Engineer: A tryptophan sits in a loop of this DUF7716 domain-containing protein from Betaproteobacteria, amid acidic and aromatic neighbours at the binding site. The target sequence is: MTAVRITTVRVALREAAERRLEEGWLYLPCSEIPALDSPCVIVSGSDESEEVAAKAGFPQEGLYTRDIEDTAKGAVQFEDPPSDDLLLEAFLYYWRFDAWLPHPGASDPPTTDEWKRNLDREFFDLLGAERADVPCHKQGCPRGAVAHSSLCRIHHFEMVKKEPCPFGEAGGR

The starting design, an 80-residue minibinder, is: MSEETREIVEEHLFRFIEKARFFGFFKLEFYIFELLKAVDDDPFTLDDLDDYIDDIMENVDEEEAEALARFERRLKKRLR

Here is the predicted structure of the unmutated complex.
């Protein structure tokens, strides 16, 4: 059975945070960035929810309600219970960018290059401490090998990634 | 695919990884990283992308597949 419920963004986000939002799709009246008091519609039980919402005056797709619940769960990590403003921030970040809010007040999502560097940094950091009593097998290297490797953090990184290690501030101090 | 389209695809795949990590979708995260590698290979088309995503959906848990399906819907809208 198709159901159409008009409410506000504020109410829908609170219901999502309390796991009371029905399964369906949220739609907005226009492509402008919504505010907490903006009207929205939730359409459930329909394979044609976009057409139903457009007919009701809400042609702009928002999010699937389970994704809204997910963004509310994300907000809880920063503040429990999350404020309405934080719920809106987490919702808007995902709606606008298809990105997961990393912290309150975050700017636009990282670029691809920033992402790649962040992932390489995580890998580098996970290599852990160098063992002073086990030398790195790279000829001429004065550093110790990391756990489970014959190489220091820098040379292990270079072996795996097959590119120069960008984190060699003074040889991985 | 065009360089512009490739950049959009890569950008959104990276963004999706943060959601996958938050929910502990480890199989999905693994396969999305493998897809990122494949996207850089020549040639890689939008048809290849569709096939790859279908393969991922068959190899991950139901909850992960549902998340990927919703992500794919939004990605397709970005690509027109």
């Amino acid at each position: 059975m198709t159901a159409v419920r008009i409410t506000t963004v504020r109410v829908a986000l609170r219901e999502a945070a309390e796991r009371r939002l029905e399964e369906g799709w949220l739609y907005l009246p226009c492509s402008e960035i919504p505010a907490l008091d903006s009207p929205c519609v939730i359409v459930s039980g329909s394979d044609e929810s976009e057409e139903v919402a457009a007919k009701a005056g809400f042609p702009q797709e928002g999010l699937y309600t389970r994704d809204i619940e997910d963004t509310a769960k994300g907000a809880v990590q920063f503040e429990d219970p999350p404020s309405d403003d934080l719920l809106l921030e987490a919702f808007l970040y995902y709606w606008r960018f298809d990105a997961w809010l990393p912290h309150p007040g975050a700017s636009d999502p990282p670029t691809t290059d920033e992402w790649k560097r962040n992932l390489d940094r995580e890998f580098f950091d996970l290599l852990g401490a160098e063992r002073a009593d086990v030398p790195c097998h790279k000829q001429g290297c004065p550093r110790g090998a990391v756990a489970h490797s014959s190489l220091c953090r820098i040379h292990h990184f270079e072996m795996v990634k097959k590119e120069p290690c960008p984190f060699g501030e003074a040889g991985g101090r | 695919m065009s360089e512009e389209t490739r950049e959009i695809v890569e950008e959104h795949l990276f963004r999706f990884i943060e959601k996958a990590r938050f929910f502990g979708f480890f199989k999905l995260e693994f396969y999305i990283f493998e897809l990122l590698k494949a996207v850089d290979d020549d040639p890689f088309t939008l048809d290849d992308l569709d096939d790859y995503i279908d393969d991922i959906m068959e190899n991950v848990d139901e909850e992960e597949a549902e998340a990927l399906a919703r992500f794919e819907r939004r990605l397709k809208k970005r690509l027109r």

Analyst: That tryptophan is the target's W100. The binder's first helix lies against it and target W115, while its fourth helix faces target E61, D67 and D98. All structures and binding effects here are computed estimates that experiments would have to confirm.

Engineer: What does F14A+R74D+K77Q do to the binder?

Analyst: It is predicted to be strongly deleterious, with no reliable bound structure. In the start, binder F14 rests against target W115 and L119, while R74 and K77 pair with target D98 and E61. Losing the ring and putting an acid beside D98 could each be costly.

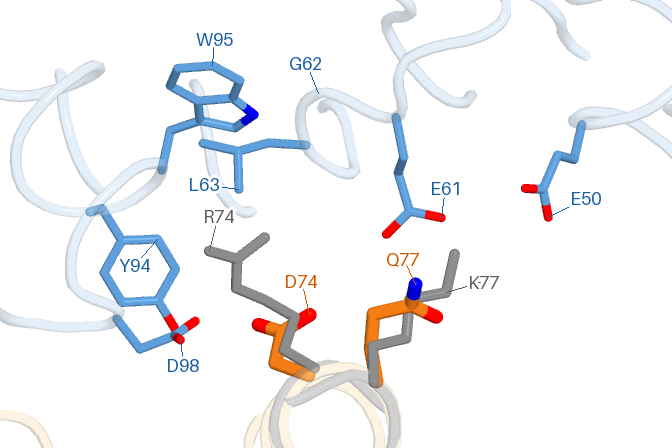
R74D and K77Q are overlaid on the earlier pose near target E61 and D98, with old side chains gray, new ones orange and target residues blue. Here and below, any dashes link polar atoms that lie close in one sampled model; the text goes by what most predictions agree on, which may be fewer bonds.

Engineer: And R15D+K19W+F22E?

Analyst: Predicted binding is sharply reduced, and the binder's placement is uncertain. Its R15 hydrogen-bonds to the backbone of target F97, K19 pairs with target D67 and D70, and F22 covers W100. Adding acids while removing positive charges probably suits this acidic site poorly.

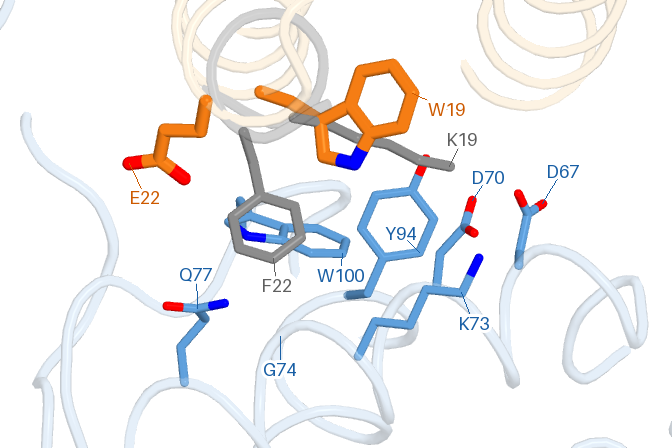
K19W and F22E are overlaid on the earlier pose near target D67, D70 and W100.

Engineer: What about E11Q+H12L?

Analyst: This outperforms the start in silico and becomes the running best. Binder L12 still touches target D98 but lacks histidine's hydrogen bond, and Q11, like the glutamate, only grazes target T112. Shedding a negative charge may help, though the contacts offer no clear explanation.

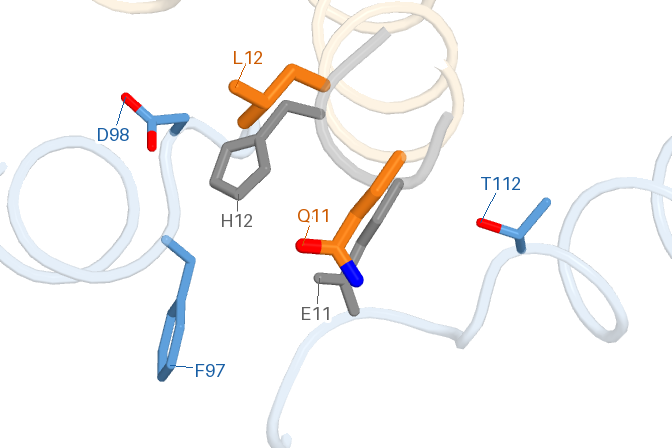
H12L and E11Q are shown with target F97, D98 and T112.

Engineer: How does E7L+K19R compare with that?

Analyst: It is expected to hurt. Binder position 7 stays at the fringe. R19 keeps the salt bridges and hydrogen-bonds to target Y94, but loses lysine's close fit against D70 and Y94, so the broader tip may fit less well.

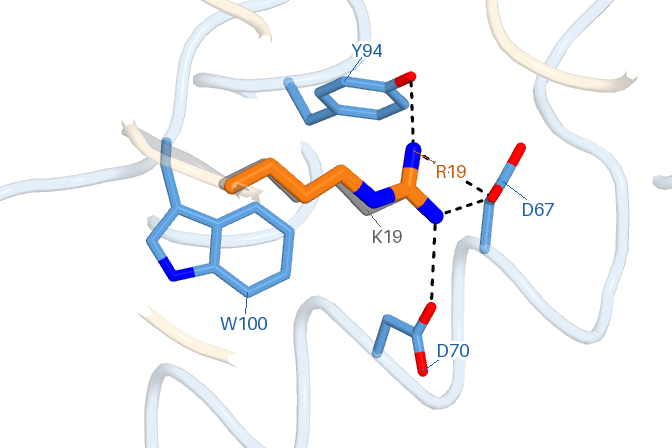
K19R is shown with target D67, D70, Y94 and W100.

Engineer: Next is R21I+R78Q.

Analyst: That is predicted to bind much worse, with no dependable pose. The arginines form salt bridges in the running best, R21 with target E122 and R78 with target D98, and neither replacement carries a charge.

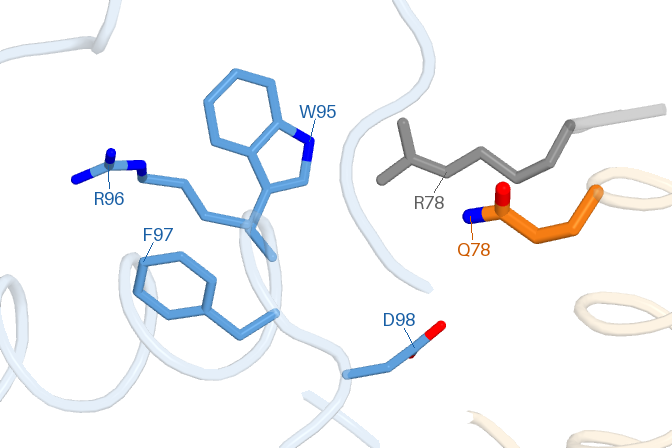
R78Q is shown with target W95, R96, F97 and D98.

Engineer: And F14M+R21Q+R74K?

Analyst: It underperforms badly in silico, and its binding mode is unresolved. Binder R74 both pairs with target D98 and hydrogen-bonds to the Y94 backbone. Lysine keeps the charge but may not manage both jobs, though losing the F14 ring and R21 charge clouds that inference.

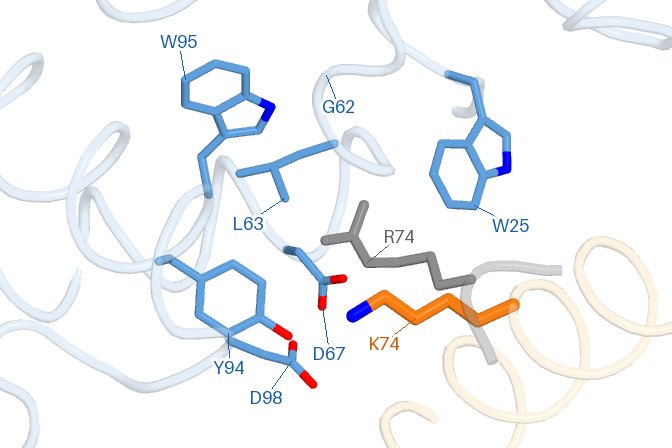
R74K is shown with target Y94, W95 and D98.

Engineer: What happens with R15K+R74T+K77H?

Analyst: Predicted binding is greatly reduced, again without a trustworthy complex. Threonine is probably too short to replace R74 at target D98, and histidine, usually uncharged, is a poor substitute for K77 at target E61.

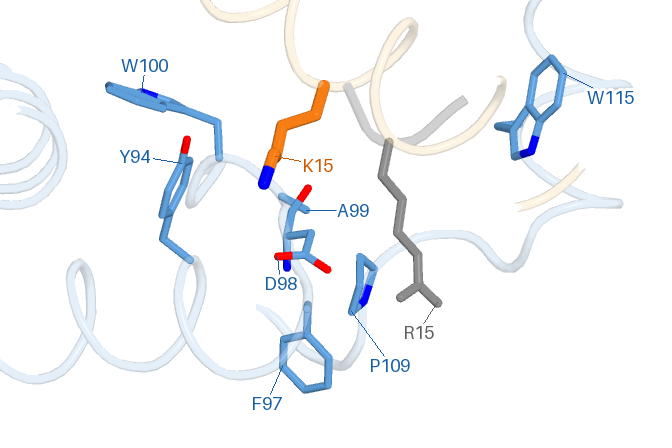
R15K is shown with target F97, D98, A99 and P109.

Engineer: How about E7K+F14Y?

Analyst: The pair is predicted to be neutral, so it is not kept. Binder K7 makes no lasting contact. Y14 lies against target T112, W115 and L119 much as phenylalanine does, though it loses K116, suggesting room for a hydroxyl.

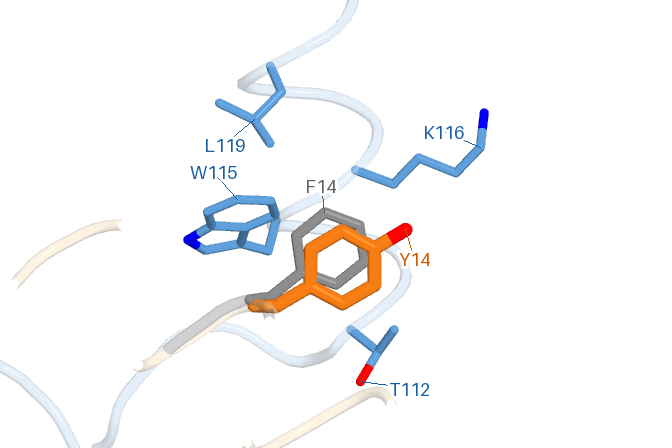
F14Y is shown with target T112, W115, K116 and L119.

Engineer: And R15N+D42P?

Analyst: Predicted binding is essentially unchanged. Binder N15 keeps the hydrogen bond to the F97 backbone but gives up target D98 and P109. Binder Q11 gains backbone hydrogen bonds to target P110 and T112, perhaps compensating. P42 sits in a loop outside the interface.

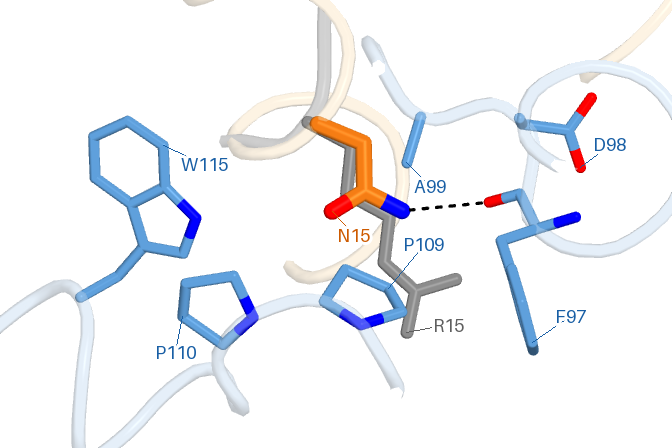
R15N is shown with target F97, D98, A99 and P109.

Engineer: What does F14Y+E18P give?

Analyst: It is predicted to be beneficial, and both substitutions enter the running best. Y14 retains phenylalanine's contacts. Where binder E18 touches only target W115, P18 nestles against W100 too, and binder K19 gains a hydrogen bond to target Y94. Proline often strains a helix, but its compact nonpolar ring may suit these tryptophans. F14Y appeared in a neutral pair earlier, which points tentatively to proline.

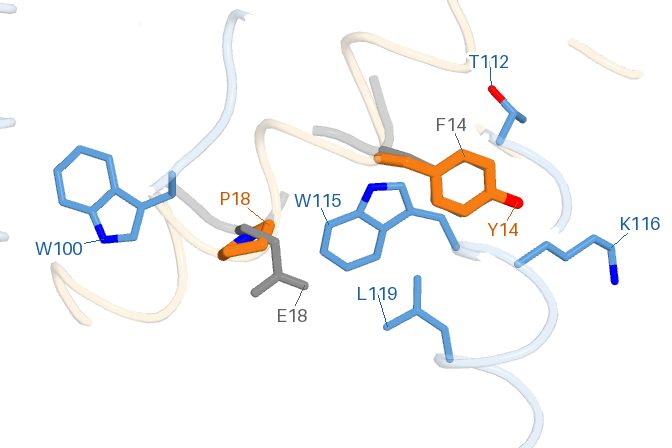
F14Y and E18P are shown with target W100, W115 and L119.

Engineer: Then R15K+R21Y?

Analyst: This is predicted to bind worse. Binder K15 keeps the F97 backbone bond and trades contact with target F97 and P109 for W115. Y21 loses the E122 salt bridge and finds no new partner. Either change could be responsible.

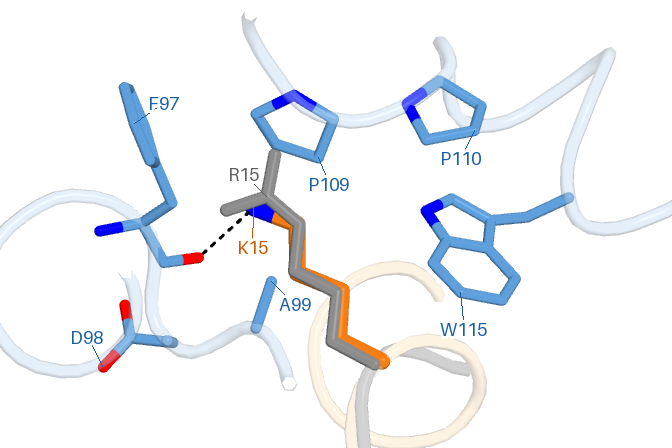
R15K is shown with target F97, P109 and W115.

Engineer: And L12Y+P18S+R78N?

Analyst: These are expected to hurt considerably. Binder Y12 gains a hydrogen bond to target D98, and S18 swaps nonpolar contact with W100 for a bond to its backbone. N78 hardly reaches D98, losing arginine's salt bridge and its bond to the target R96 backbone. The new hydrogen bonds apparently cannot cover the losses.

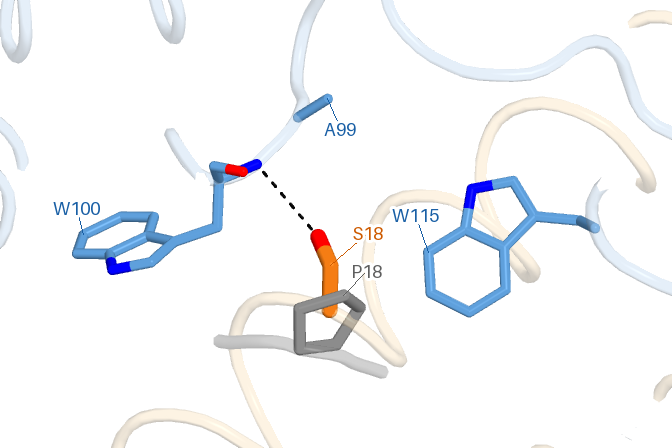
P18S is shown with target A99, W100 and W115.

Engineer: What about Y14M+R21K?

Analyst: Predicted binding is about the same, and the running best stays. Binder M14 keeps target T112 and W115 but loses K116 and L119. K21 lets go of E122, while binder E10 picks up a salt bridge to K116. Neither the ring nor the E122 pairing seems indispensable, which casts more suspicion on R74K in the earlier step.

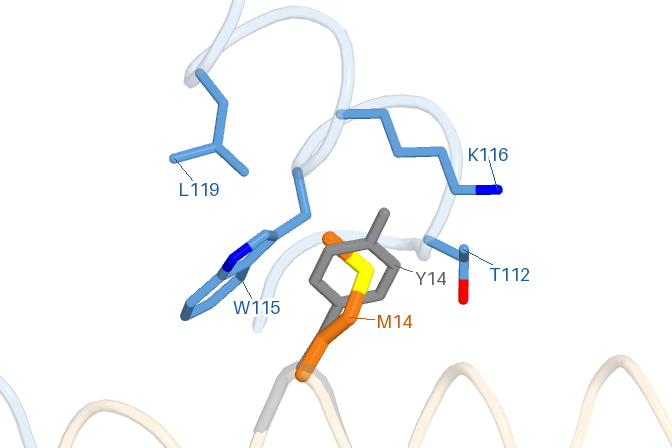
Y14M is shown with target T112, W115, K116 and L119.

Engineer: How does L12M+R15N+K19E fare?

Analyst: It is predicted to be neutral and is not adopted. Binder M12 still touches D98. E19 puts a negative charge near target D67 and D70, yet keeps its contacts with Y94 and W100. New bonds from binder N15 to W115, Q11 to P110 and R74 to D67 may offset the repulsion.

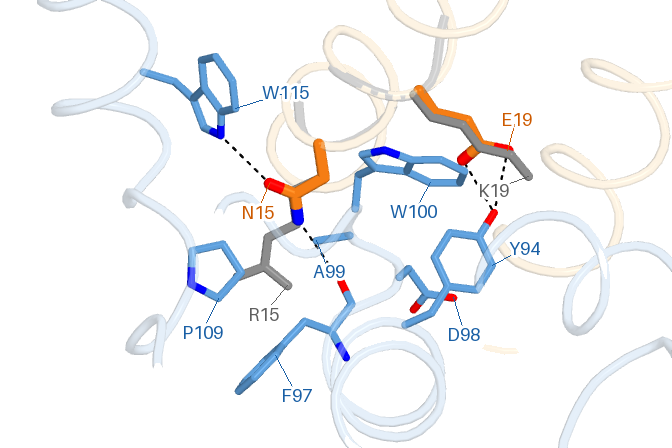
R15N and K19E are shown with target Y94, F97, W100 and W115.

Engineer: And E10K+R15N+R73Y?

Analyst: Predicted binding is improved, making this the running best. Binder Y73 keeps arginine's contact with target W25 and also lies against E61, hydrogen-bonding to it. N15 bonds to both the F97 backbone and W115, while binder E7 and Q11 gain bonds to target T112 and P110. K10 remains peripheral. Tyrosine is a plausible contributor, but no variant isolates it.

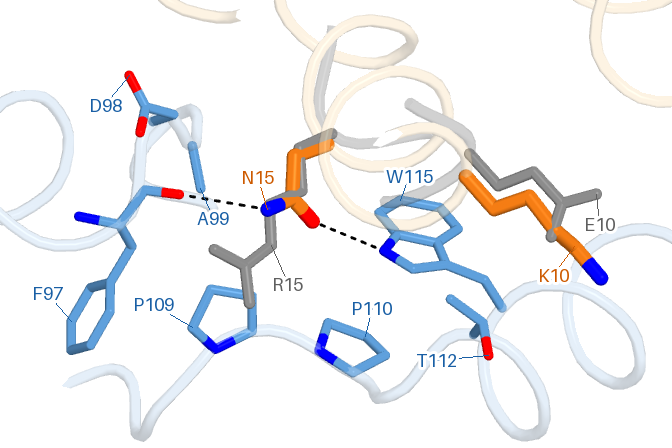
R15N and E10K are shown with target F97, P110, T112 and W115.

Engineer: What about Y14F+P18F+K19F?

Analyst: The combination is predicted to be highly deleterious. Binder F14 sits much like tyrosine, but F18 leaves W100 for target P102, and F19 loses the D67 and D70 salt bridges and the Y94 bond. Binder F22 also slips off W100, suggesting that the added rings crowd this spot.

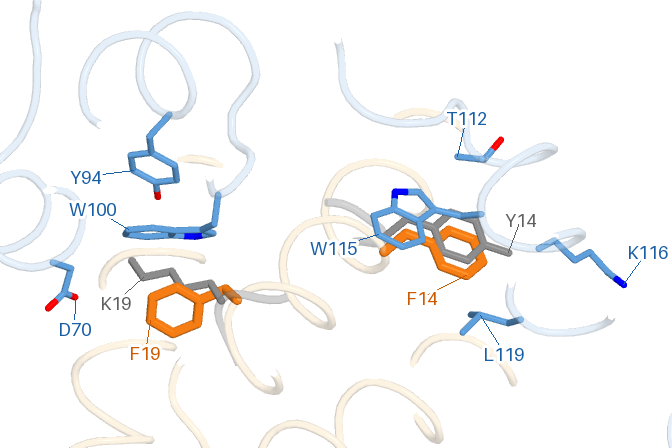
Y14F and K19F are shown with target D70, Y94, W100 and W115.

Engineer: And T5A+R80Q?

Analyst: It is expected to make little difference and is not kept. Neither binder position holds a steady contact with the target, before or after.

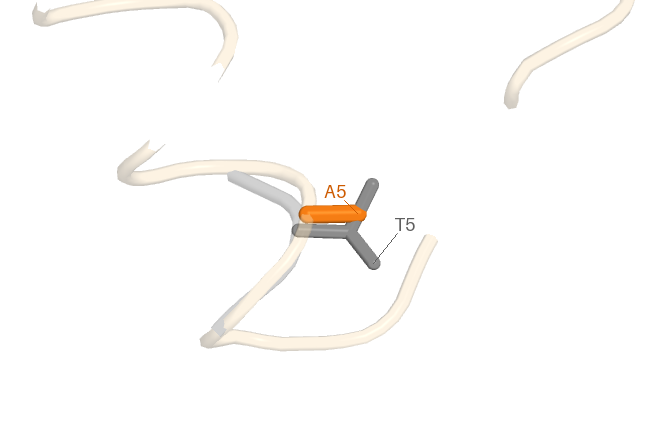
T5A is shown, with no target residue close enough to draw.

Engineer: Which design comes out best overall?

Analyst: The one carrying E10K+E11Q+H12L+F14Y+R15N+E18P+R73Y, which is predicted to bind far better than the start, with a confidently modelled interface. Its sequence is: MSEETREIVKQLLYNFIPKARFFGFFKLEFYIFELLKAVDDDPFTLDDLDDYIDDIMENVDEEEAEALARFEYRLKKRLR

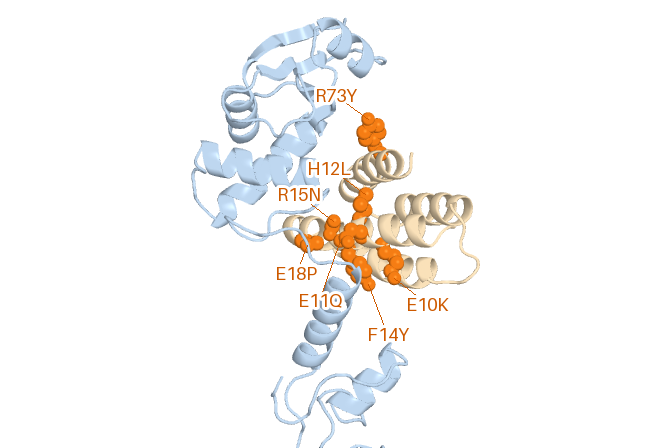
The final complex shows the target in pale blue, the binder in pale orange and side chains that differ from the start as orange spheres.

Engineer: So what does this target want from a binder?

Analyst: On the binder's first helix, the predictions favor a compact nonpolar residue at 18 between the target's tryptophans, with F22 and F23 against W100. Position 14 takes an aromatic ring or methionine against W115. Position 15 suits a hydrogen-bond donor for the F97 backbone, and K19 complements D67 and D70, although its charge appears negotiable.

On the fourth helix, they favor R74 and R78 at target D98, R70 at D67, and K77 and Y73 at E61. Avoid replacing R74 or R78, or putting bulky rings at 18 and 19, since every such variant is predicted to bind far worse. These substitutions all came in combinations, so their individual roles remain inferences.